Tuning a nanobody against a Legionellales Notch-like protein

The nanobody covered a largely helical surface of the neurogenic locus notch like protein from Legionellales, where leucines, isoleucines and tyrosines lay among charged side chains. All structures and binding effects described here came from computing and assessing modelled interfaces, and none was measured.

Target sequence: MIKKILLAVTTYLFAFSAFAASSSCPKAMPTDTLLFCNSFKVAARCYCTSSGLPAGLCQNVDEIYLRMIIIYKTLENACHSQKYTGEQDCLDNWRCYLYGGIDSQNRICSSNYTSCPKE

Starting nanobody: EVQLVESGGGVVQPGGSLRLSCAASGSISRFNNMAWYRQAPGKQRELVALIIFRDITYSADSVKGRFTISRVNAKDTVYLQMNSLRPEDTALYYCYMANETRRPSTEYWGQGTLVTVSS

Folding the sequences together gives this model.
Amino acid sequence: MIKKILLAVTTYLFAFSAFAASSSCPKAMPTDTLLFCNSFKVAARCYCTSSGLPAGLCQNVDEIYLRMIIIYKTLENACHSQKYTGEQDCLDNWRCYLYGGIDSQNRICSSNYTSCPKE
Amino acid sequence: EVQLVESGGGVVQPGGSLRLSCAASGSISRFNNMAWYRQAPGKQRELVALIIFRDITYSADSVKGRFTISRVNAKDTVYLQMNSLRPEDTALYYCYMANETRRPSTEYWGQGTLVTVSS
Repeated sequence: MIKKILLAVTTYLFAFSAFAASSSCPKAMPTDTLLFCNSFKVAARCYCTSSGLPAGLCQNVDEIYLRMIIIYKTLENACHSQKYTGEQDCLDNWRCYLYGGIDSQNRICSSNYTSCPKE
Repeated sequence: EVQLVESGGGVVQPGGSLRLSCAASGSISRFNNMAWYRQAPGKQRELVALIIFRDITYSADSVKGRFTISRVNAKDTVYLQMNSLRPEDTALYYCYMANETRRPSTEYWGQGTLVTVSS
């Protein structure tokens, strides 16, 4: 009886912890808004720490991108593997942050045709 | 279609130096991520060095301080400077370039250049 109760509690704790981790990060503002660059930096750091990476690796968004490419090789692979946003939003946000230009919804990134400002 | 052609491989004694070159058939300014990978006999292909946007570079721990990636856009060429070579650096070295601004991202591989470090 005690072993069955403990197992059930453990299962609920794992589910609750996974749910809390997946729901806690703010979303970036739309790519064509004045607040996009700063809001994306905040979101990206939160996603980085929520994915289980050491906090020291999550302090600089350019370093987060570097680690994503080391691990996944491409943005598509990284955005496919994460669960914090839709894959298309992940790609649009990173491409606007890194390169600027026009996103998949034909919005002009708030950084125009350049990267977001360095931290 | 872009072709990548590696050169500069060869046989060298331990402690020696080599410079690998990767010439692209087109402008490398359109590529965002460039890397060198290597594959030793019986082993998996592994990342050696990476250069990303803002010319941020990374070298794997096994080669850190000895190998340096660089690029010269005017020559459409990426380099790997290899110093203090060791027998364990013996491998087939592959050039990699990716354009992450395209949808989908495009990736290109060279056919490899052999580096042999032996006394």

Numbering is sequential along each chain and follows no antibody scheme. At the start, the binder's CDR2 lay over target Asp62, Tyr65, Leu66, Ile69 and Ile70, while CDR3 reached the stretch from Lys73 to Glu76, along with Arg95 and Tyr99. Every substitution was in the binder, and each mutant was built on the running best, replacing it only if predicted to bind better.

1. T101D put an acid in place of CDR3 Thr101, which rested against target Tyr99. The effect on binding was a probable impairment. Aspartate still touched Tyr99, but a charged group may have suited the aromatic ring less well than threonine did.

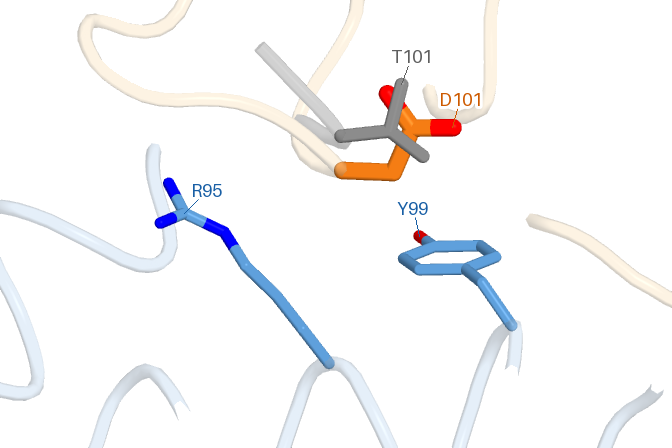
T101D beside target Arg95 and Tyr99, with the old side chain gray, the new one orange and target residues blue. In every panel, a dashed line is a polar contact in that particular model; the text goes by what most predictions agree on, which may be fewer bonds.

2. A98V enlarged CDR3 Ala98, which had no consistent target contact. The predicted result was a gain over the running best, and the substitution was carried forward. Valine made no consistent contact either, but binder Asn32 gained a hydrogen bond to target Tyr99, and binder Asn33 switched from target Tyr65 to the Lys73 backbone. The branched side chain may have acted indirectly, by settling the loops.

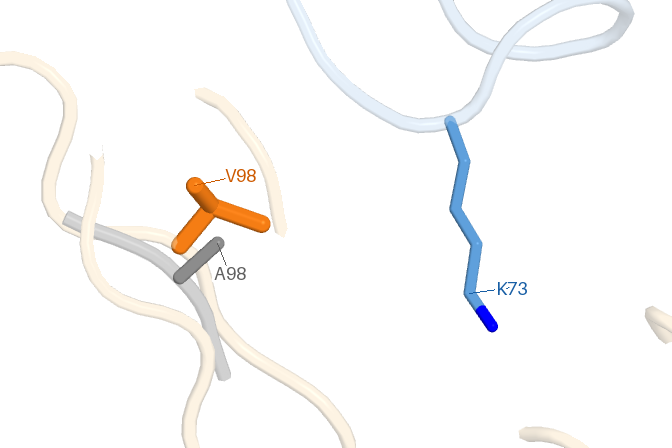
A98V near target Lys73.

3. E100R reversed the charge of CDR3 Glu100, which hydrogen-bonded to target Tyr65 and Tyr99, lay against Leu75 and bonded through its backbone to Arg95. The mutant was dropped, predicted to bind far worse. No reliable binding arrangement emerged, possibly because a long, positive side chain fitted poorly so near target Arg95.

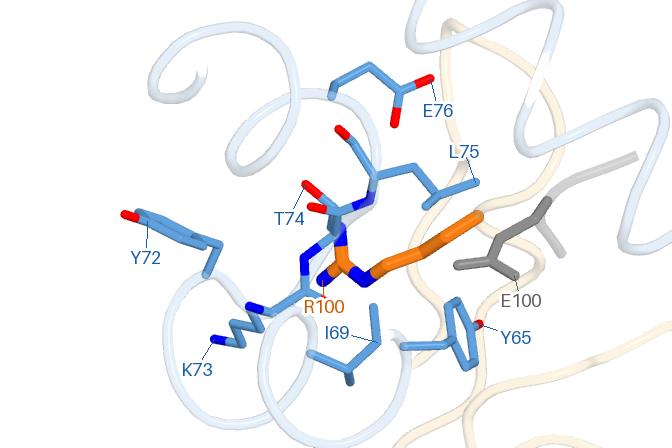
E100R laid onto the earlier pose, with target residues including Tyr65, Lys73 and Leu75.

4. E100M gave the same glutamate's place, among target Tyr65, Leu75 and Tyr99, to a nonpolar side chain. The modelled interface became neither stronger nor weaker, and Glu100 stayed. Methionine nestled against Leu75 and Tyr99, suggesting that hydrophobic contact could make up for the lost side-chain hydrogen bonds.

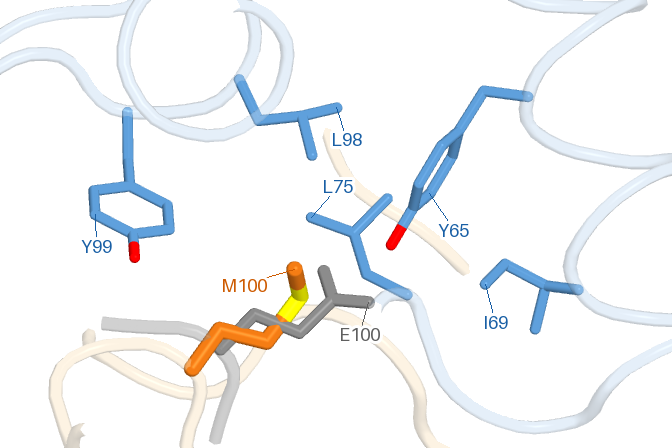
E100M among target Tyr65, Ile69, Leu75, Leu98 and Tyr99.

5. E100Q/S105Y neutralized Glu100 beside the target tyrosines and enlarged CDR3 Ser105, which hydrogen-bonded to target Glu76 and Arg95. A large impairment of binding was predicted. The binder could not be placed with confidence. Tyrosine may have crowded the serine's site, but the two effects could not be separated.

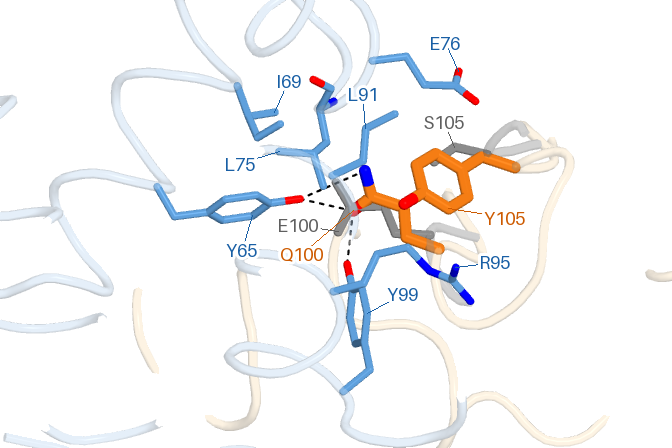
E100Q/S105Y with target residues including Tyr65, Glu76, Arg95 and Tyr99.

6. F53G removed the ring of CDR2 Phe53, which lay against target Asp62, Tyr65 and Leu98. Computed binding showed a large loss relative to the running best. Glycine kept no lasting contact, and new contacts elsewhere did not compensate. Lost packing and a more flexible loop were both plausible causes.

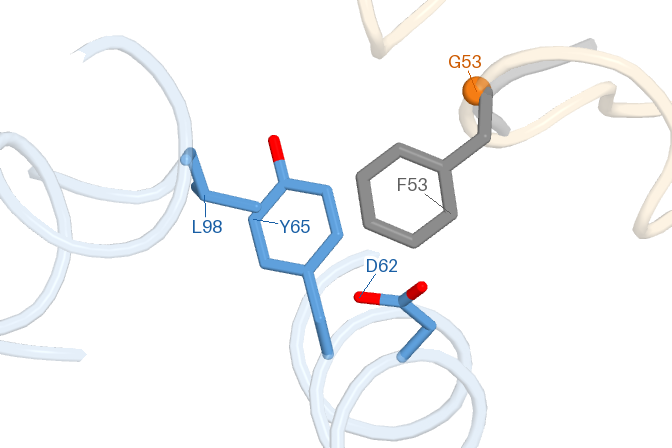
F53G beside target Asp62, Tyr65 and Leu98.

7. E107M removed the charge of CDR3 Glu107, which touched target Thr74. This mutant was set aside, with weaker binding expected. Methionine still reached Thr74, but binder Trp109 lost its contact with target Lys73. The acid may have been useful for complementing that nearby lysine.

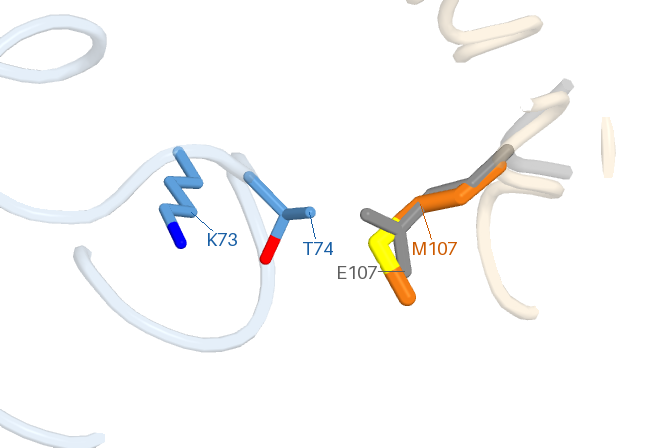
E107M beside target Lys73 and Thr74.

8. F53K exchanged the ring lying on target Asp62, Tyr65 and Leu98 for a flexible, positive chain. The predicted interface was about as strong as before, so Phe53 remained. The binder shifted, with lysine meeting target Tyr99 and binder Arg54 regaining a salt bridge to target Asp62. A long side chain apparently could serve without being aromatic.

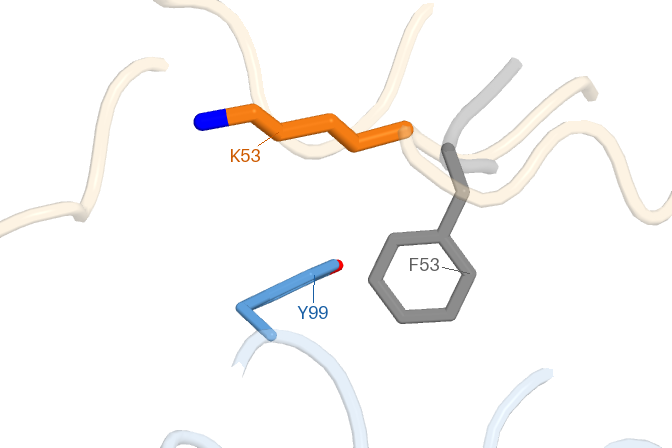
F53K near target Tyr99, with the old binder laid onto the new pose.

9. N33V/R103A altered two loops. CDR1 Asn33 touched target Ile69 and bonded to the Lys73 backbone, while CDR3 Arg103 contacted target Ile102, Asp103 and Ser104, close to the like charge of Arg95. The pair was a probable impairment. Valine lay against target Tyr65 and Ile69, whereas alanine only grazed Glu76 and Arg95. Lost hydrogen bonds may have outweighed any relief from repulsion, though neither substitution was tested alone.

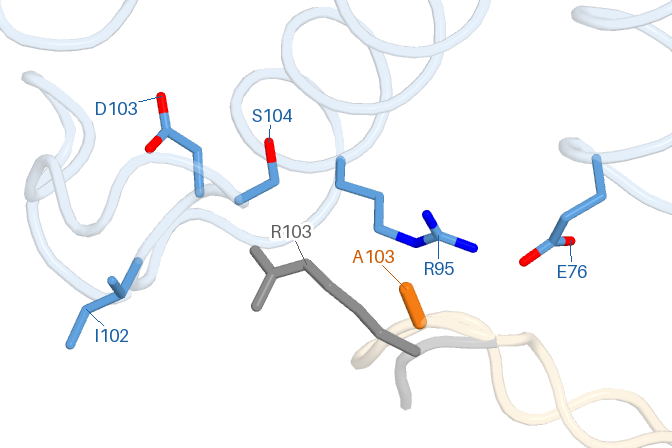
R103A with target Glu76, Arg95, Ile102, Asp103 and Ser104.

10. S105R placed a long, positive side chain where Ser105 hydrogen-bonded to target Glu76 and Arg95. The predicted result was a large loss against the running best. Arginine formed a salt bridge with Glu76 and touched target Thr74, but the serine's hydrogen bonds disappeared. Close fit seemingly mattered more here than pairing opposite charges.

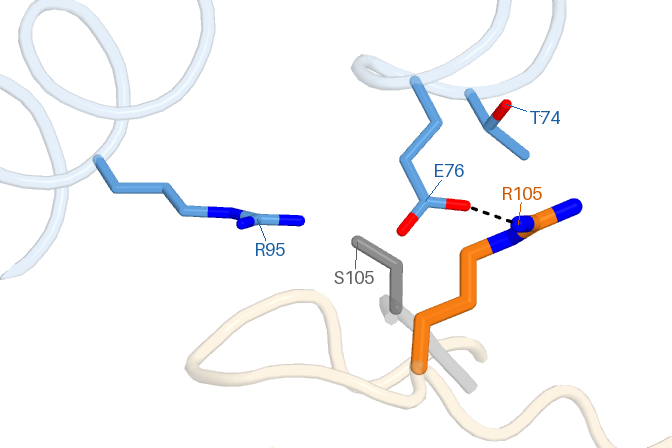
S105R beside target Thr74, Glu76 and Arg95.

11. Y96H shrank the ring of CDR3 Tyr96, which leaned on target Lys73. The mutant was discarded for poorer predicted binding. Histidine kept that contact and others appeared elsewhere, so the contacts did not explain the loss.

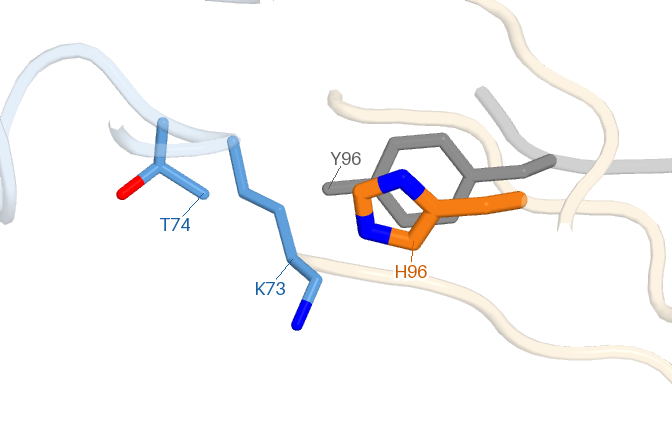
Y96H beside target Lys73 and Thr74.

12. Y58D replaced CDR2 Tyr58, which covered target Ile70, with a short acid. The interface was predicted to become much weaker. No dependable pose was found. The likely cost was trading a broad ring for a charge beside the hydrophobic target residues Leu66 and Ile70.

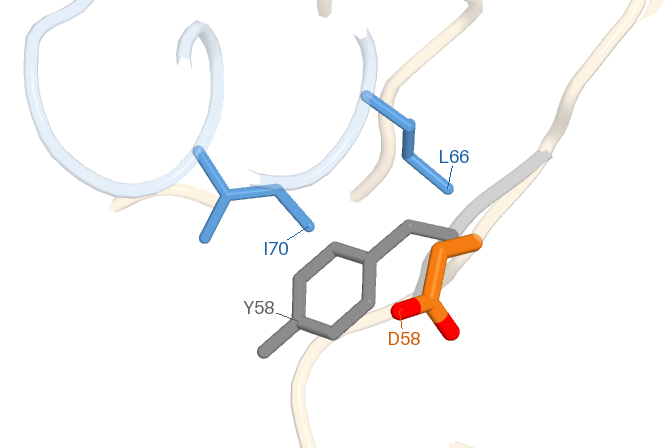
Y58D laid onto the earlier pose, beside target Leu66 and Ile70.

13. F53W enlarged the ring that met target Asp62, Tyr65 and Leu98. For predicted binding it was a wash, and it was not kept. Tryptophan also reached target Tyr97, Tyr99 and Ser115 and bonded to the Leu98 backbone. Losses elsewhere, including binder Leu50's contact with target Ile70, may have offset that wider reach.

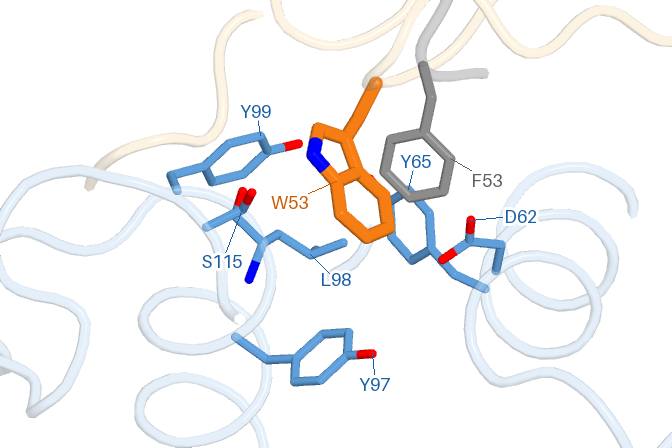
F53W among target Asp62, Tyr65, Tyr97, Leu98, Tyr99 and Ser115.

14. F31I changed CDR1 Phe31, which had no stable target contact, to a branched aliphatic residue. Computed binding showed a gain, making this the running best. Isoleucine had no stable contact either, so the effect was presumably indirect. Binder Asn33, Leu47 and Arg54 recovered their interactions with target Tyr65, Ile70 and Asp62, respectively, although similar changes had also appeared in mutants that brought no gain.

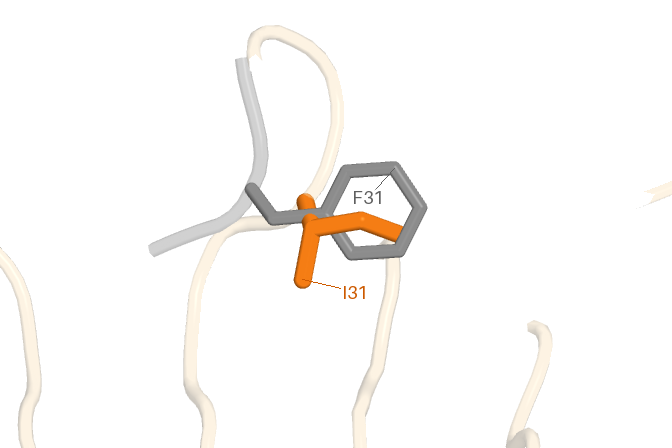
F31I with the old binder laid onto the new pose and no target residue close enough to draw.

15. E107R reversed the charge of Glu107, still resting on target Thr74. The mutant was rejected, expected to bind far worse. Its pose was uncertain, but repulsion from target Lys73 would fit the trend at this position: negative fared best, neutral worse and positive worst.

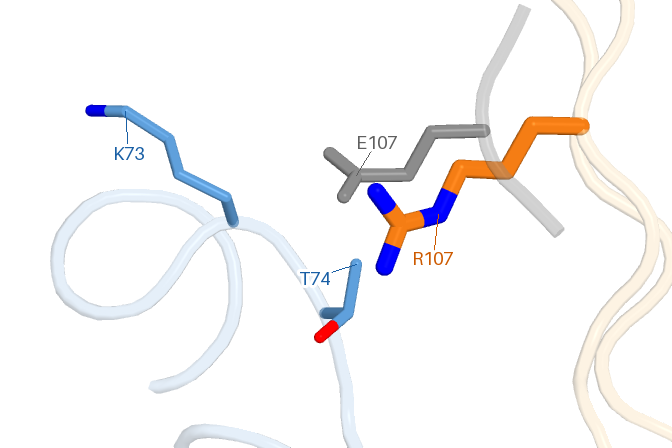
E107R near target Lys73 and Thr74.

16. N33Q lengthened Asn33, now hydrogen-bonded to target Tyr65, by one carbon. The modelled interface became weaker. Glutamine left Tyr65 for target Ile69 and the Lys73 backbone, and binder Arg54 lost its salt bridge. The longer amide probably fitted this arrangement less well.

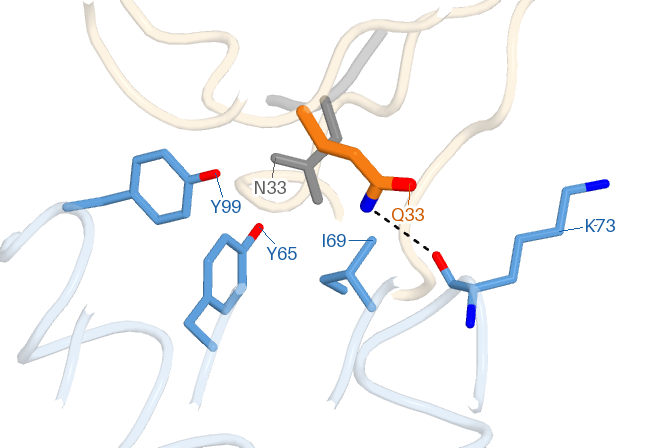
N33Q among target Tyr65, Ile69, Lys73 and Tyr99.

17. D55G/I56T changed neighbors in CDR2, where Asp55 had no regular contact and Ile56 lay against target Asp62. The prediction was an improvement in binding, and both were carried forward. Glycine made no regular contact, and threonine only brushed target Asp62, Glu63 and Leu66. Binder Phe53 moved toward target Tyr99, and binder Arg54 gained a hydrogen bond to the target's Tyr97 backbone. A reshaped turn or less negative charge near the target's acids may have helped, but neither substitution could be credited alone.

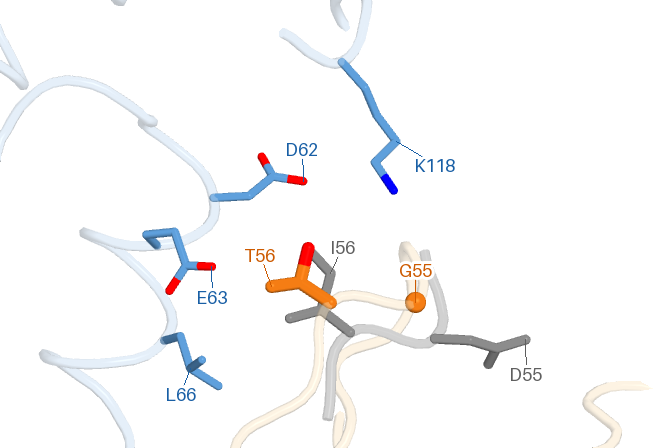
D55G/I56T with target Asp62, Glu63, Leu66 and Lys118.

18. T56S removed a methyl group from Thr56, which skimmed target Asp62, Glu63 and Leu66. Predicted binding was at parity with the running best, and threonine stayed. Serine made the same faint contacts, suggesting that the methyl contributed little.

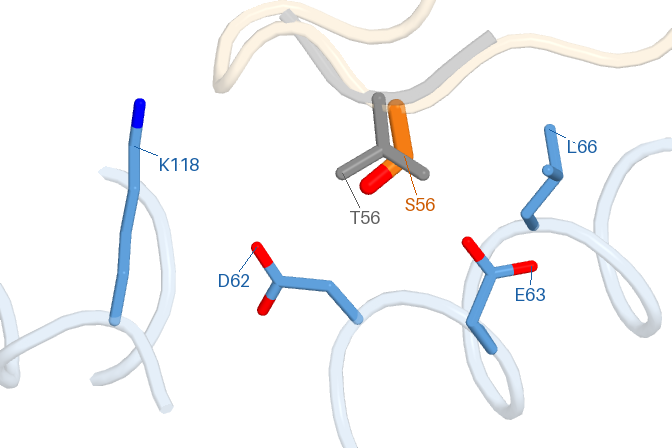
T56S with target Asp62, Glu63, Leu66 and Lys118.

19. R54F replaced CDR2 Arg54, which formed a salt bridge with target Asp62, bonded to the Tyr97 and Cys116 backbones and touched Leu98 and Lys118. The mutant was dropped for weaker predicted binding. Phenylalanine settled against target Asp62 and Tyr65, but its packing apparently could not replace that polar network.

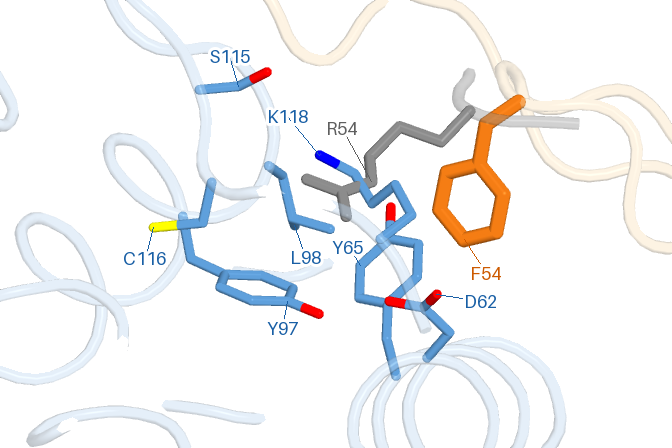
R54F with target residues including Asp62, Tyr65, Tyr97, Cys116 and Lys118.

The best design overall carried F31I/D55G/I56T/A98V and was predicted to bind far better than the starting nanobody, with a confidently modelled interface.

Final sequence: EVQLVESGGGVVQPGGSLRLSCAASGSISRINNMAWYRQAPGKQRELVALIIFRGTTYSADSVKGRFTISRVNAKDTVYLQMNSLRPEDTALYYCYMVNETRRPSTEYWGQGTLVTVSS

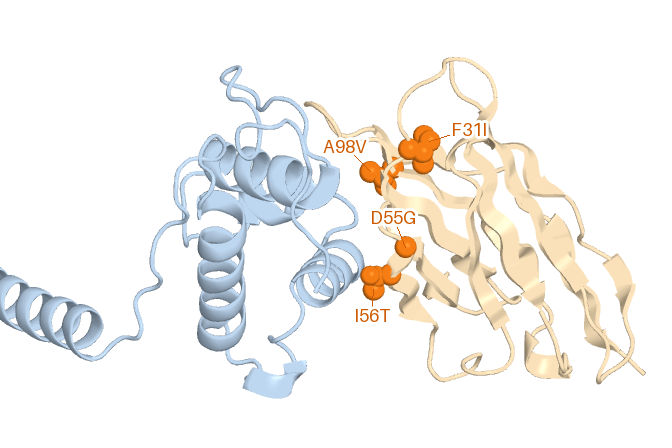
The whole final complex, with the target pale blue, the binder pale orange and side chains that differ from the start as orange spheres.

In CDR2, the predictions favored Arg54 for pairing with target Asp62, aromatic Tyr58 over target Leu66 and Ile70, and a substantial side chain at binder position 53, whether phenylalanine, tryptophan or lysine. In CDR1, they favored the short amide of Asn33 beside target Tyr65. In CDR3, they preferred tyrosine at 96, glutamate or methionine at 100, small polar Ser105 against target Glu76, and an acid at 107 near target Lys73.

The predicted gains came from positions with little or no direct contact: branched aliphatic residues at binder positions 31 and 98, and glycine at 55 together with a small hydroxyl-bearing residue at 56. The predictions weighed most heavily against arginine at binder positions 100, 105 or 107, glycine at 53 and aspartate at 58.